# Mutating a minibinder against a GCN5-related N-acetyltransferase

Target, a GCN5-related N-acetyltransferase from Betaproteobacteria: MLIRSAKPEDAEFIGSIRVAAWQAAYRGFMPDTYLASLDPGANLDELRAALRAENPPFTLRIAETEGQPIAFSILGKPRYNADQSIVELWALNVHPTHWRKGAGQQLVRQVLLDAKEQKFVSVELWCIQGNLAAQRLYEICGFVPNSQVRTTSSLTGYPLHELAYTYAL

Starting minibinder, 85 residues: SEAEIALLRAMIEDTNQEIGYAKKQMRAHGDNNDDDNDDDGDDDDGQGISARGYYVPTSAASARRLKRFLLRHRRRLQRRLEAAQ

In silico complex, binder last:
């Protein structure tokens, strides 16, 4: 498996992987109608523009197998935490046909290497409470829960209960 | 119910933090308008919410669209809270 930086040409793969992963992973956590409405083509122009920027406000990695993108990660400034020494894992999505083959672990390890290289002291993430597969993945990779919780609703209009995890670098 | 009221208050508090994030992004792109008034022009409802999940707004315009969406969302939650009390 190869892990590389995303290019603007990856935008369609990123959109497709996100929708497939969300529809498979978030049944039971998000409304079925919301998941069915997801469009892999949504916001691709904005994503391409961000990937073309001289200084993108994130680090976006693509995982490939046999030349095919199968997963991505997005690492960026924390959305709610003002501490500039902390970086947030905004997204980790693996295409469902490639689950349980180590892609998630390898991609998280690359995220931790990127965060350390960029001189951050810790990585933070938010995980849906009760998504035991994702919680186990982060815990196996060395993340620990830090007792912070939140209830977001703007994404689906419906409450999502989230737990914070952290990794000290 | 008390549980429903507590849930709505938690969602409103989180939405307030999201609005703060959107305003921070507007300032980062040179737009310093902190006005919370809802300008309901031709916003793209729903699509803005999906984009928030894995990108940062790349312009003042997209950051303002995110802010407008979040203000409408908060207003819906506030109406639900009022109805539950």
């Amino acid at each position: 498996m190869l892990i590389r930086s995303a290019k603007p040409e990856d935008a369609e793969f990123i959109g497709s992987i996100r929708v497939a992963a969300w529809q498979a992973a978030y049944r039971g956590f998000m409304p079925d109608t919301y998941l069915a409405s997801l469009d892999p083509g949504a916001n691709l122009d904005e994503l391409r523009a961000a990937l073309r920027a001289e200084n993108p406000p994130f680090t976006l990695r693509i995982a490939e197998t046999e030349g095919q993108p199968i997963a991505f990660s997005i690492l960026g400034k924390p959305r709610y935490n003002a501490d500039q020494s902390i970086v947030e894992l905004w997204a980790l999505n693996v295409h469902p046909t490639h689950w349980r083959k180590g892609a998630g672990q390898q991609l998280v390890r690359q995220v931790l290497l990127d965060a350390k290289e960029q001189k951050f002291v810790s990585v933070e993430l938010w995980c849906i409470q009760g998504n035991l597969a994702a919680q186990r993945l982060y815990e196996i990779c060395g993340f620990v829960p830090n007792s912070q919780v939140r209830t977001t609703s703007s994404l689906t209009g419906y409450p999502l209960h989230e737990l914070a995890y952290t990794y000290a670098l | 119910s008390e549980a429903e009221i507590a849930l709505l208050r938690a969602m409103i508090e989180d939405t307030n933090q999201e609005i703060g994030y959107a305003k921070k992004q507007m300032r980062a792109h040179g737009d310093n308008n902190d006005d919370d008034n809802d300008d309901d022009g031709d916003d793209d409802d729903g699509q803005g919410i999906s984009a928030r999940g894995y990108y940062v707004p790349t312009s003042a315009a997209s950051a303002r669209r995110l802010k407008r969406f979040l203000l409408r969302h908060r207003r819906r939650l506030q109406r639900r809270l009022e109805a539950a009390q």

The binder has two helices joined by a long loop. Its first helix lies against target residues Thr151 to Ser154, Pro159, Arg79 and Tyr80. Its loop reaches the target's Arg18, Trp90 and the stretch from Asn43 to Ala50, while its second helix meets Glu46, Ser153 and Ser154.

Every structure described here, and every gain, loss or lack of change, is computed rather than measured. Each design is compared with its parent, the best design up to that point.

## Alanine 10 to proline and glutamate 18 to aspartate

This pair is predicted to be strongly deleterious. In the parent's first helix, Ala10 grazes target Thr151, while Glu18 rests against target Tyr80 and hydrogen-bonds to Ser154. The mutant cannot be placed reliably on the target. Proline may disrupt the helix and aspartate may be too short, but this design cannot separate the two effects.

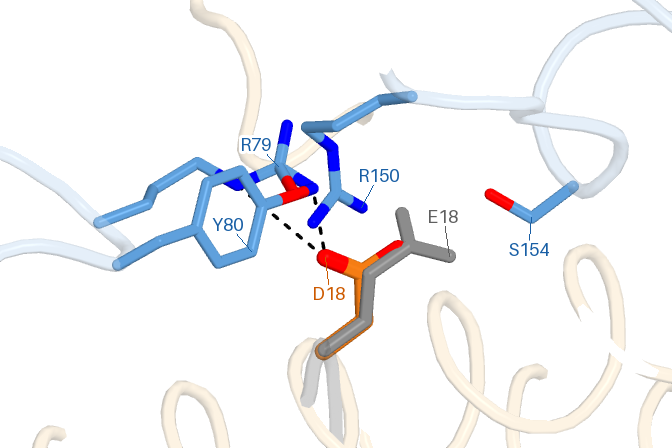
Glutamate 18 (gray) to aspartate (orange), with target Arg79, Tyr80, Arg150 and Ser154 in blue. Only one of the repeated predictions is pictured each time, with dashes for its possible hydrogen bonds; the discussion ignores those that don't recur across predictions.

## Alanine 10 to serine and arginine 80 to leucine

The design is predicted to bind worse. Binder Ser10 brushes target Thr151 much as alanine does. In the second helix, binder Arg80 has a marginal contact with target Gly157 that leucine does not keep. Such small contact changes do not explain the loss.

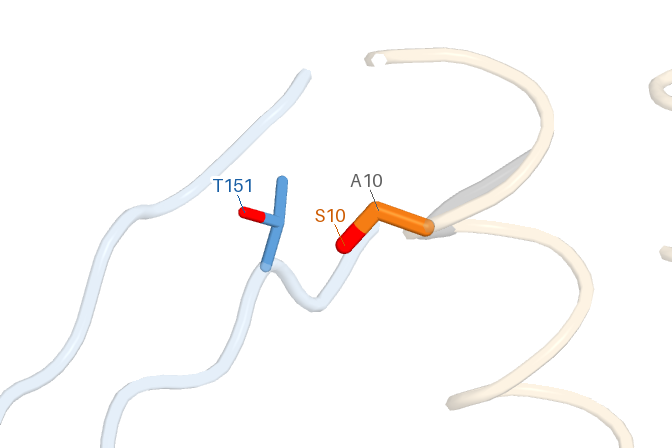
Alanine 10 to serine, beside target Thr151.

## Glutamate 18 to aspartate

On its own, this mutation is predicted to be strongly deleterious, and it leaves no dependable binding pose. Aspartate keeps the charge but is one methylene shorter, so glutamate's reach to target Ser154 alongside Tyr80 probably matters. The earlier pair therefore need not owe its large loss to proline.

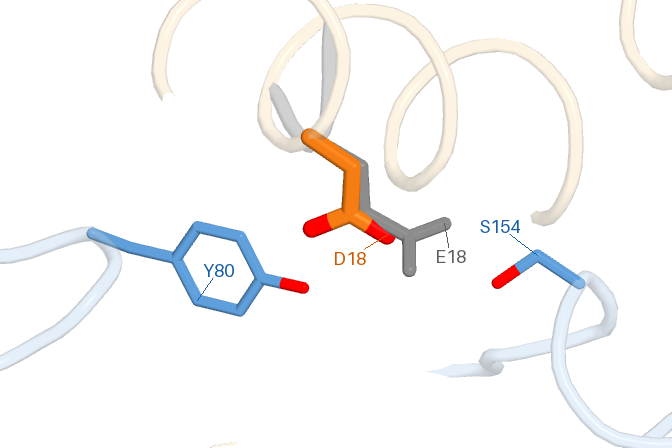
Glutamate 18 to aspartate, overlaid on the parent's pose, with target Tyr80 and Ser154.

## Glutamine 47 to tyrosine

Much worse binding is predicted. Gln47, in the binder's loop, is linked to target Asn43 by a backbone hydrogen bond; with tyrosine, the binder's placement becomes uncertain. A bulky ring may disfavor the loop shape that allows this bond.

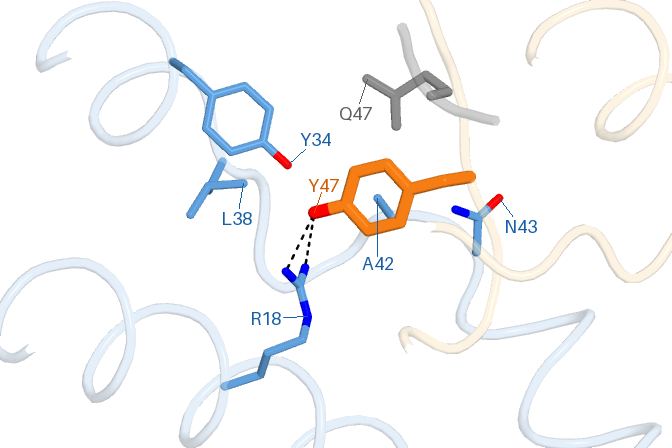
Glutamine 47 to tyrosine, with target Arg18, Tyr34, Leu38, Ala42 and Asn43.

## Histidine 73 to tyrosine

This mutation is predicted to be deleterious. His73, in the binder's second helix, sits against target Ser153 and Ser154, hydrogen-bonding to Ser153 and to the backbone of Ser154. Tyrosine touches both but bonds only to Ser153, including its backbone, and binder Met11 loses contact with target Pro159. The smaller imidazole seems to fit this serine loop better.

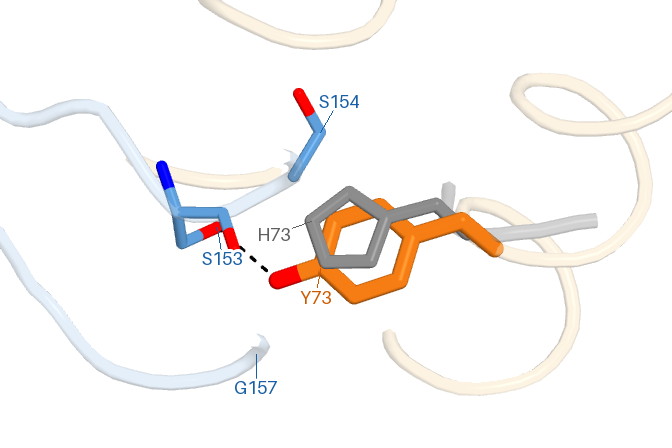
Histidine 73 to tyrosine, with target Ser153, Ser154 and Gly157.

## Tyrosine 55 to phenylalanine and serine 62 to lysine

Together these mutations are predicted to be neutral, and the parent is retained. In the binder's loop, Phe55 keeps tyrosine's contact with target Asn43 and adds Leu47. In the second helix, Lys62 leans on target Glu46 without the hydrogen bond that serine makes. Binder Tyr54 also gains a hydrogen bond to target Arg18. These changes may cancel, or each may matter little.

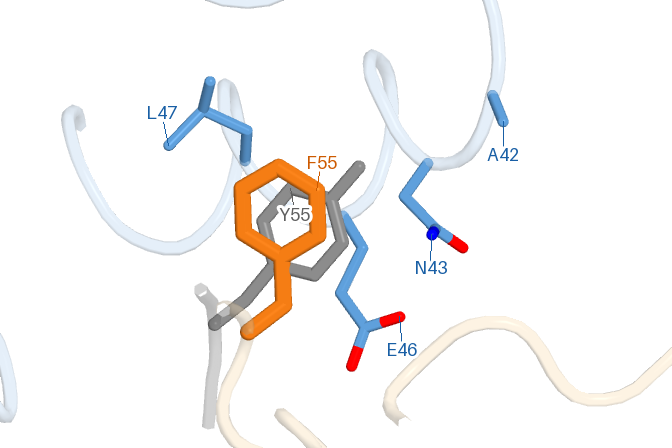
Tyrosine 55 to phenylalanine, with target Ala42, Asn43, Glu46 and Leu47.

## Methionine 11 to leucine

The leucine design is predicted to bind worse. Binder Met11 lies against target Ser153 and Pro159, whereas leucine meets Thr151, Thr152 and Ser153. The binder shifts, parting its Leu7 from target Pro159 and its Asp14 from target Thr151. Both side chains are hydrophobic, but the longer, unbranched methionine appears to seat the first helix better.

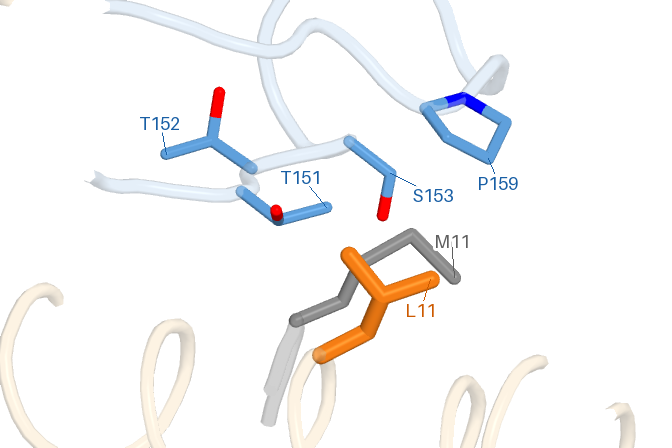
Methionine 11 to leucine, with target Thr151, Thr152, Ser153 and Pro159.

## Aspartate 14 to glutamine

This mutation is predicted to be beneficial. Gln14, in the binder's first helix, preserves aspartate's contacts with target Thr151 and Thr152 and extends along the strand to Arg150. Binder Tyr21 also gains contact with target Tyr80. A longer, neutral side chain plausibly covers this polar strand at a lower cost in shedding water, and glutamine favors a helix more than aspartate does. This design becomes the parent.

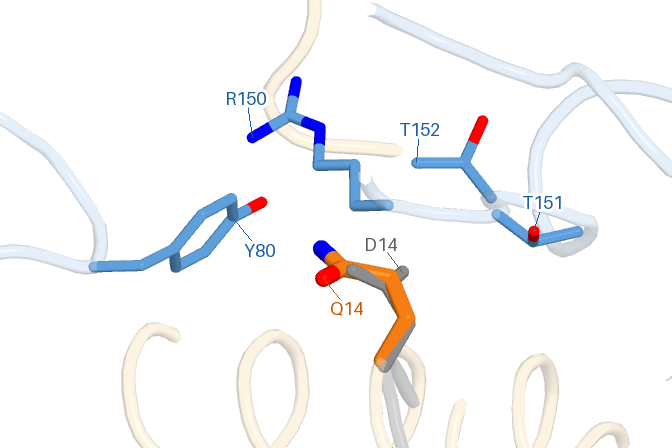
Aspartate 14 to glutamine, with target Tyr80, Arg150, Thr151 and Thr152.

## Tyrosine 55 to asparagine and phenylalanine 69 to asparagine

The double mutant is predicted to bind far worse. In the parent, Tyr55 of the loop covers target Asn43, and Phe69 of the second helix covers target Ser154. With both rings replaced by small amides, no convincing complex emerges. Lost packing surface is a likely cause, though either position could be responsible.

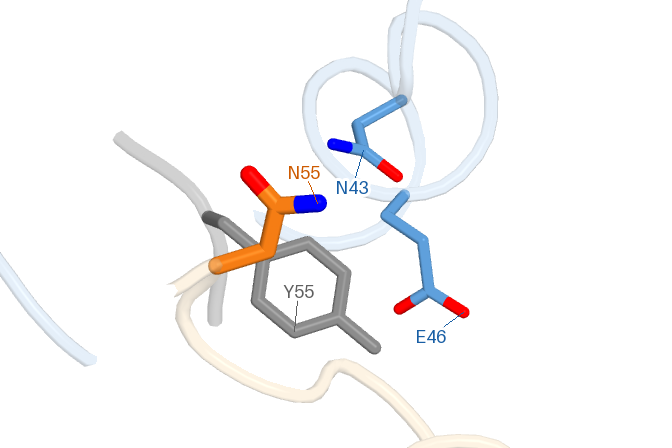
Tyrosine 55 to asparagine, overlaid on the parent's pose, with target Asn43 and Glu46.

## Isoleucine 49 to serine

A strongly deleterious effect is predicted. Ile49, in the binder's loop, makes no persistent contact with the target, yet the serine mutant has no reliable pose. The contacts do not explain this; isoleucine may help hold the loop in shape.

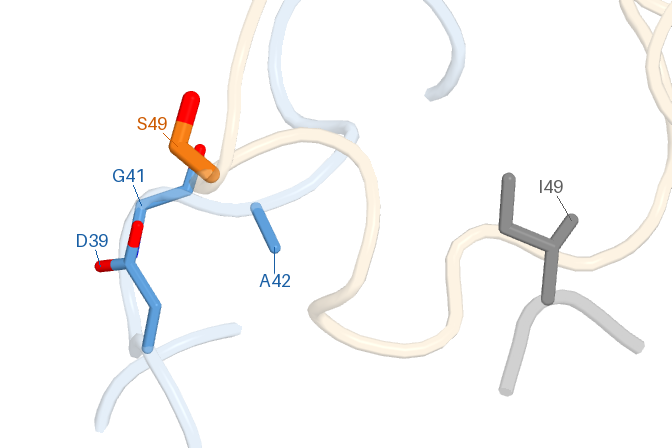
Isoleucine 49 to serine, overlaid on the parent's pose, with target Asp39, Gly41 and Ala42.

## Threonine 58 to asparagine

This design is predicted to bind much worse. In the parent's loop, Thr58 fits against target Glu46 and Ala50, holding Glu46 through both backbone and side-chain hydrogen bonds. Asparagine leaves the binding mode unresolved. Although also polar, it probably cannot reproduce threonine's compact arrangement of hydroxyl and methyl groups against this target helix.

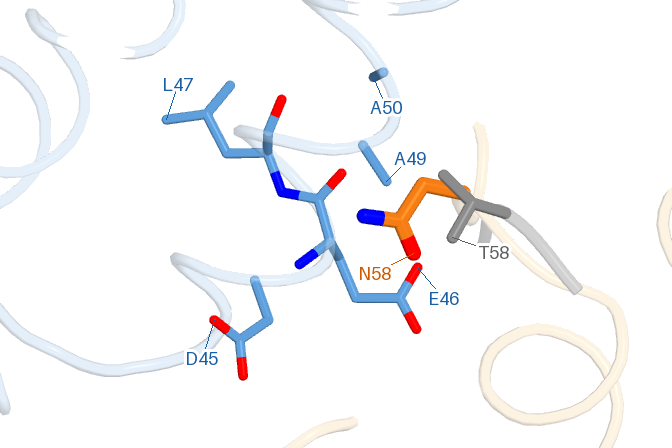
Threonine 58 to asparagine, overlaid on the parent's pose, with target Asp45, Glu46, Leu47, Ala49 and Ala50.

## Leucine 7 to glutamate and glutamine 17 to arginine

The pair is predicted to be beneficial. Binder Glu7 keeps leucine's contact with target Pro159 and also touches and hydrogen-bonds to His161. Its methylenes can rest on the proline while its carboxylate engages the histidine. Farther along the first helix, Arg17 lies against target Tyr80, as glutamine does. The new bond may contribute, but neither mutation is tested alone. Both join Gln14 in the new parent.

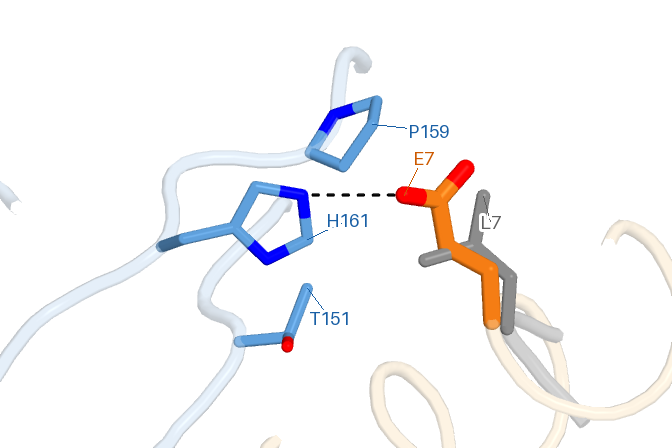
Leucine 7 to glutamate, with target Thr151, Pro159 and His161.

## Methionine 11 to leucine and glutamate 18 to methionine

Binding is predicted to be far worse. The parent's Met11 spans target Thr151, Ser153 and Pro159, and its Glu18 still meets target Tyr80 and Ser154; the mutant cannot be positioned with confidence. Leucine alone is unfavorable in an earlier parent, and methionine at position 18 offers length without the carboxylate that bonds to Ser154, so both may contribute.

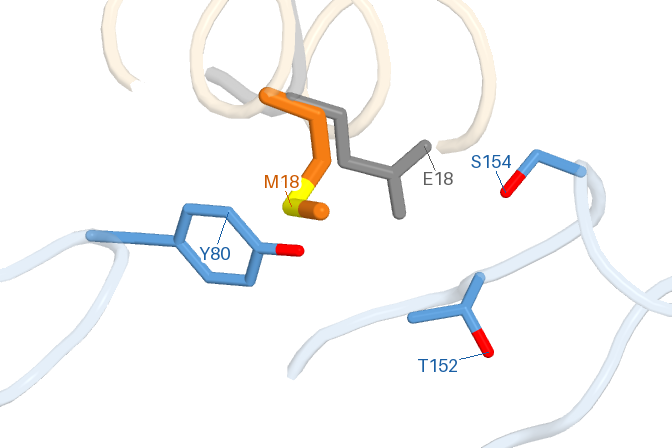
Glutamate 18 to methionine, overlaid on the parent's pose, with target Tyr80, Thr152 and Ser154.

## Alanine 10 to serine and tyrosine 21 to leucine

These mutations are predicted to be strongly deleterious together. Binder position 10 still only skims target Thr151. Binder Tyr21 contacts target Arg79 and Tyr80, but leucine retains only Arg79. The binder moves: its Glu18 gains a hydrogen bond to target Tyr80, while its Glu7, Arg17 and Tyr54 lose their packing against target His161, Tyr80 and Arg18, respectively. Removing the ring may unseat the helix, although serine, present in an earlier unfavorable pair, could share responsibility.

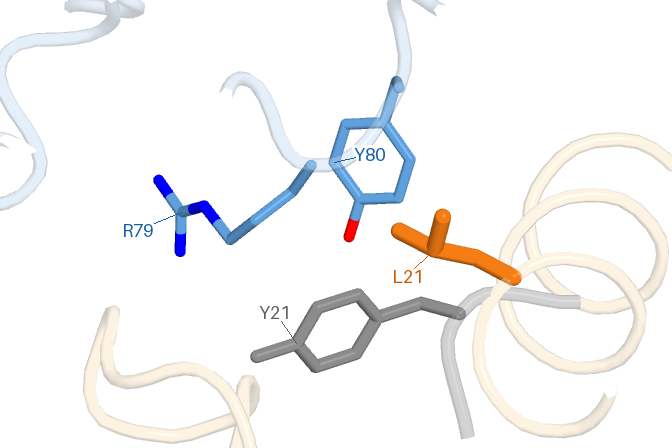
Tyrosine 21 to leucine, with target Arg79 and Tyr80.

## Glutamate 18 to tyrosine and alanine 51 to lysine

The design is predicted to bind far worse, and its pose is unreliable. In the parent, Glu18 bridges target Tyr80 and Ser154, while Ala51 of the loop lightly touches target Arg18 and Leu155. Tyrosine may be unable to reproduce glutamate's hydrogen bond, and lysine may crowd or repel target Arg18. Their separate effects are unknown.

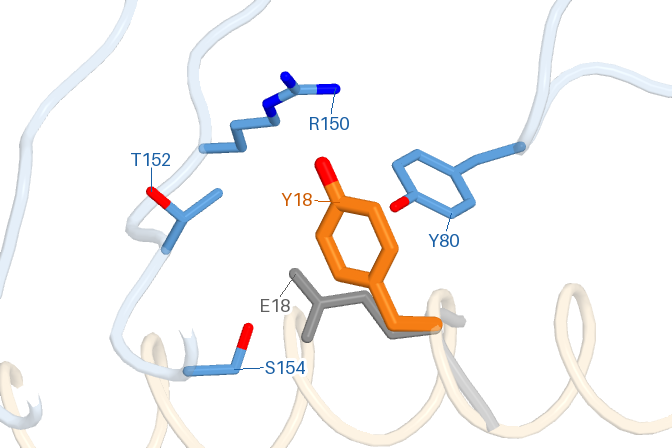
Glutamate 18 to tyrosine, overlaid on the parent's pose, with target Tyr80, Arg150, Thr152 and Ser154.

## The final design and what the target favors

The best design carries leucine 7 to glutamate, aspartate 14 to glutamine and glutamine 17 to arginine. It is predicted to bind better than the starting binder, and its interface is modelled with confidence.

Final sequence: SEAEIAELRAMIEQTNREIGYAKKQMRAHGDNNDDDNDDDGDDDDGQGISARGYYVPTSAASARRLKRFLLRHRRRLQRRLEAAQ

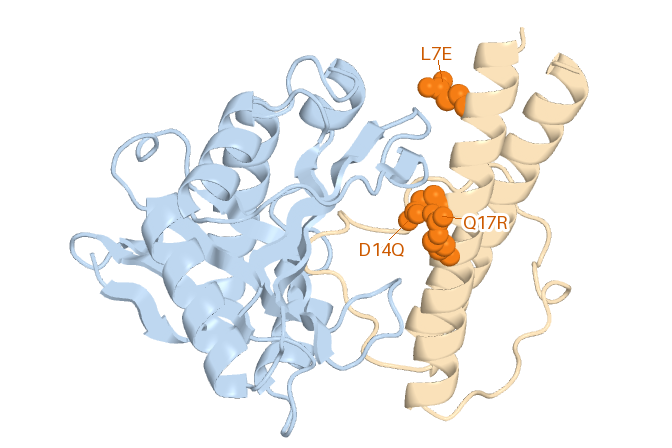
The final complex, with the target pale blue, the binder pale orange and the side chains that differ from the start as orange spheres.

Along the binder's first helix, the predictions favor side chains with reach: flexible Met11 against target Ser153 and Pro159, neutral Gln14 along Arg150 to Thr152, and Glu18 bonding to target Ser154. Every design that replaces Glu18 fares far worse. Paired mutations also support Glu7 near target His161, with Arg17 and aromatic Tyr21 against target Tyr80.

In the second helix and loop, the predictions favor His73 at the target's serine loop and Thr58 at its Glu46, along with Gln47 and hydrophobic Ile49. Rings at binder positions 55 and 69 appear worth keeping, with phenylalanine tolerated at 55 alongside Lys62. In the final model, binder Tyr54 and Val56 cover a largely hydrophobic patch including target Ile14, Ile74 and Trp90, and binder Arg52 forms a salt bridge with target Glu162, though no mutation tests these positions.

The changes to avoid, by these predictions, are shortening Glu18, adding bulky rings at 47 or 73, and making Ile49 small and polar. Even swaps within a chemical class, such as leucine at 11 or asparagine at 58, are disfavored, which suggests that this site is sensitive to side-chain shape as well as polarity.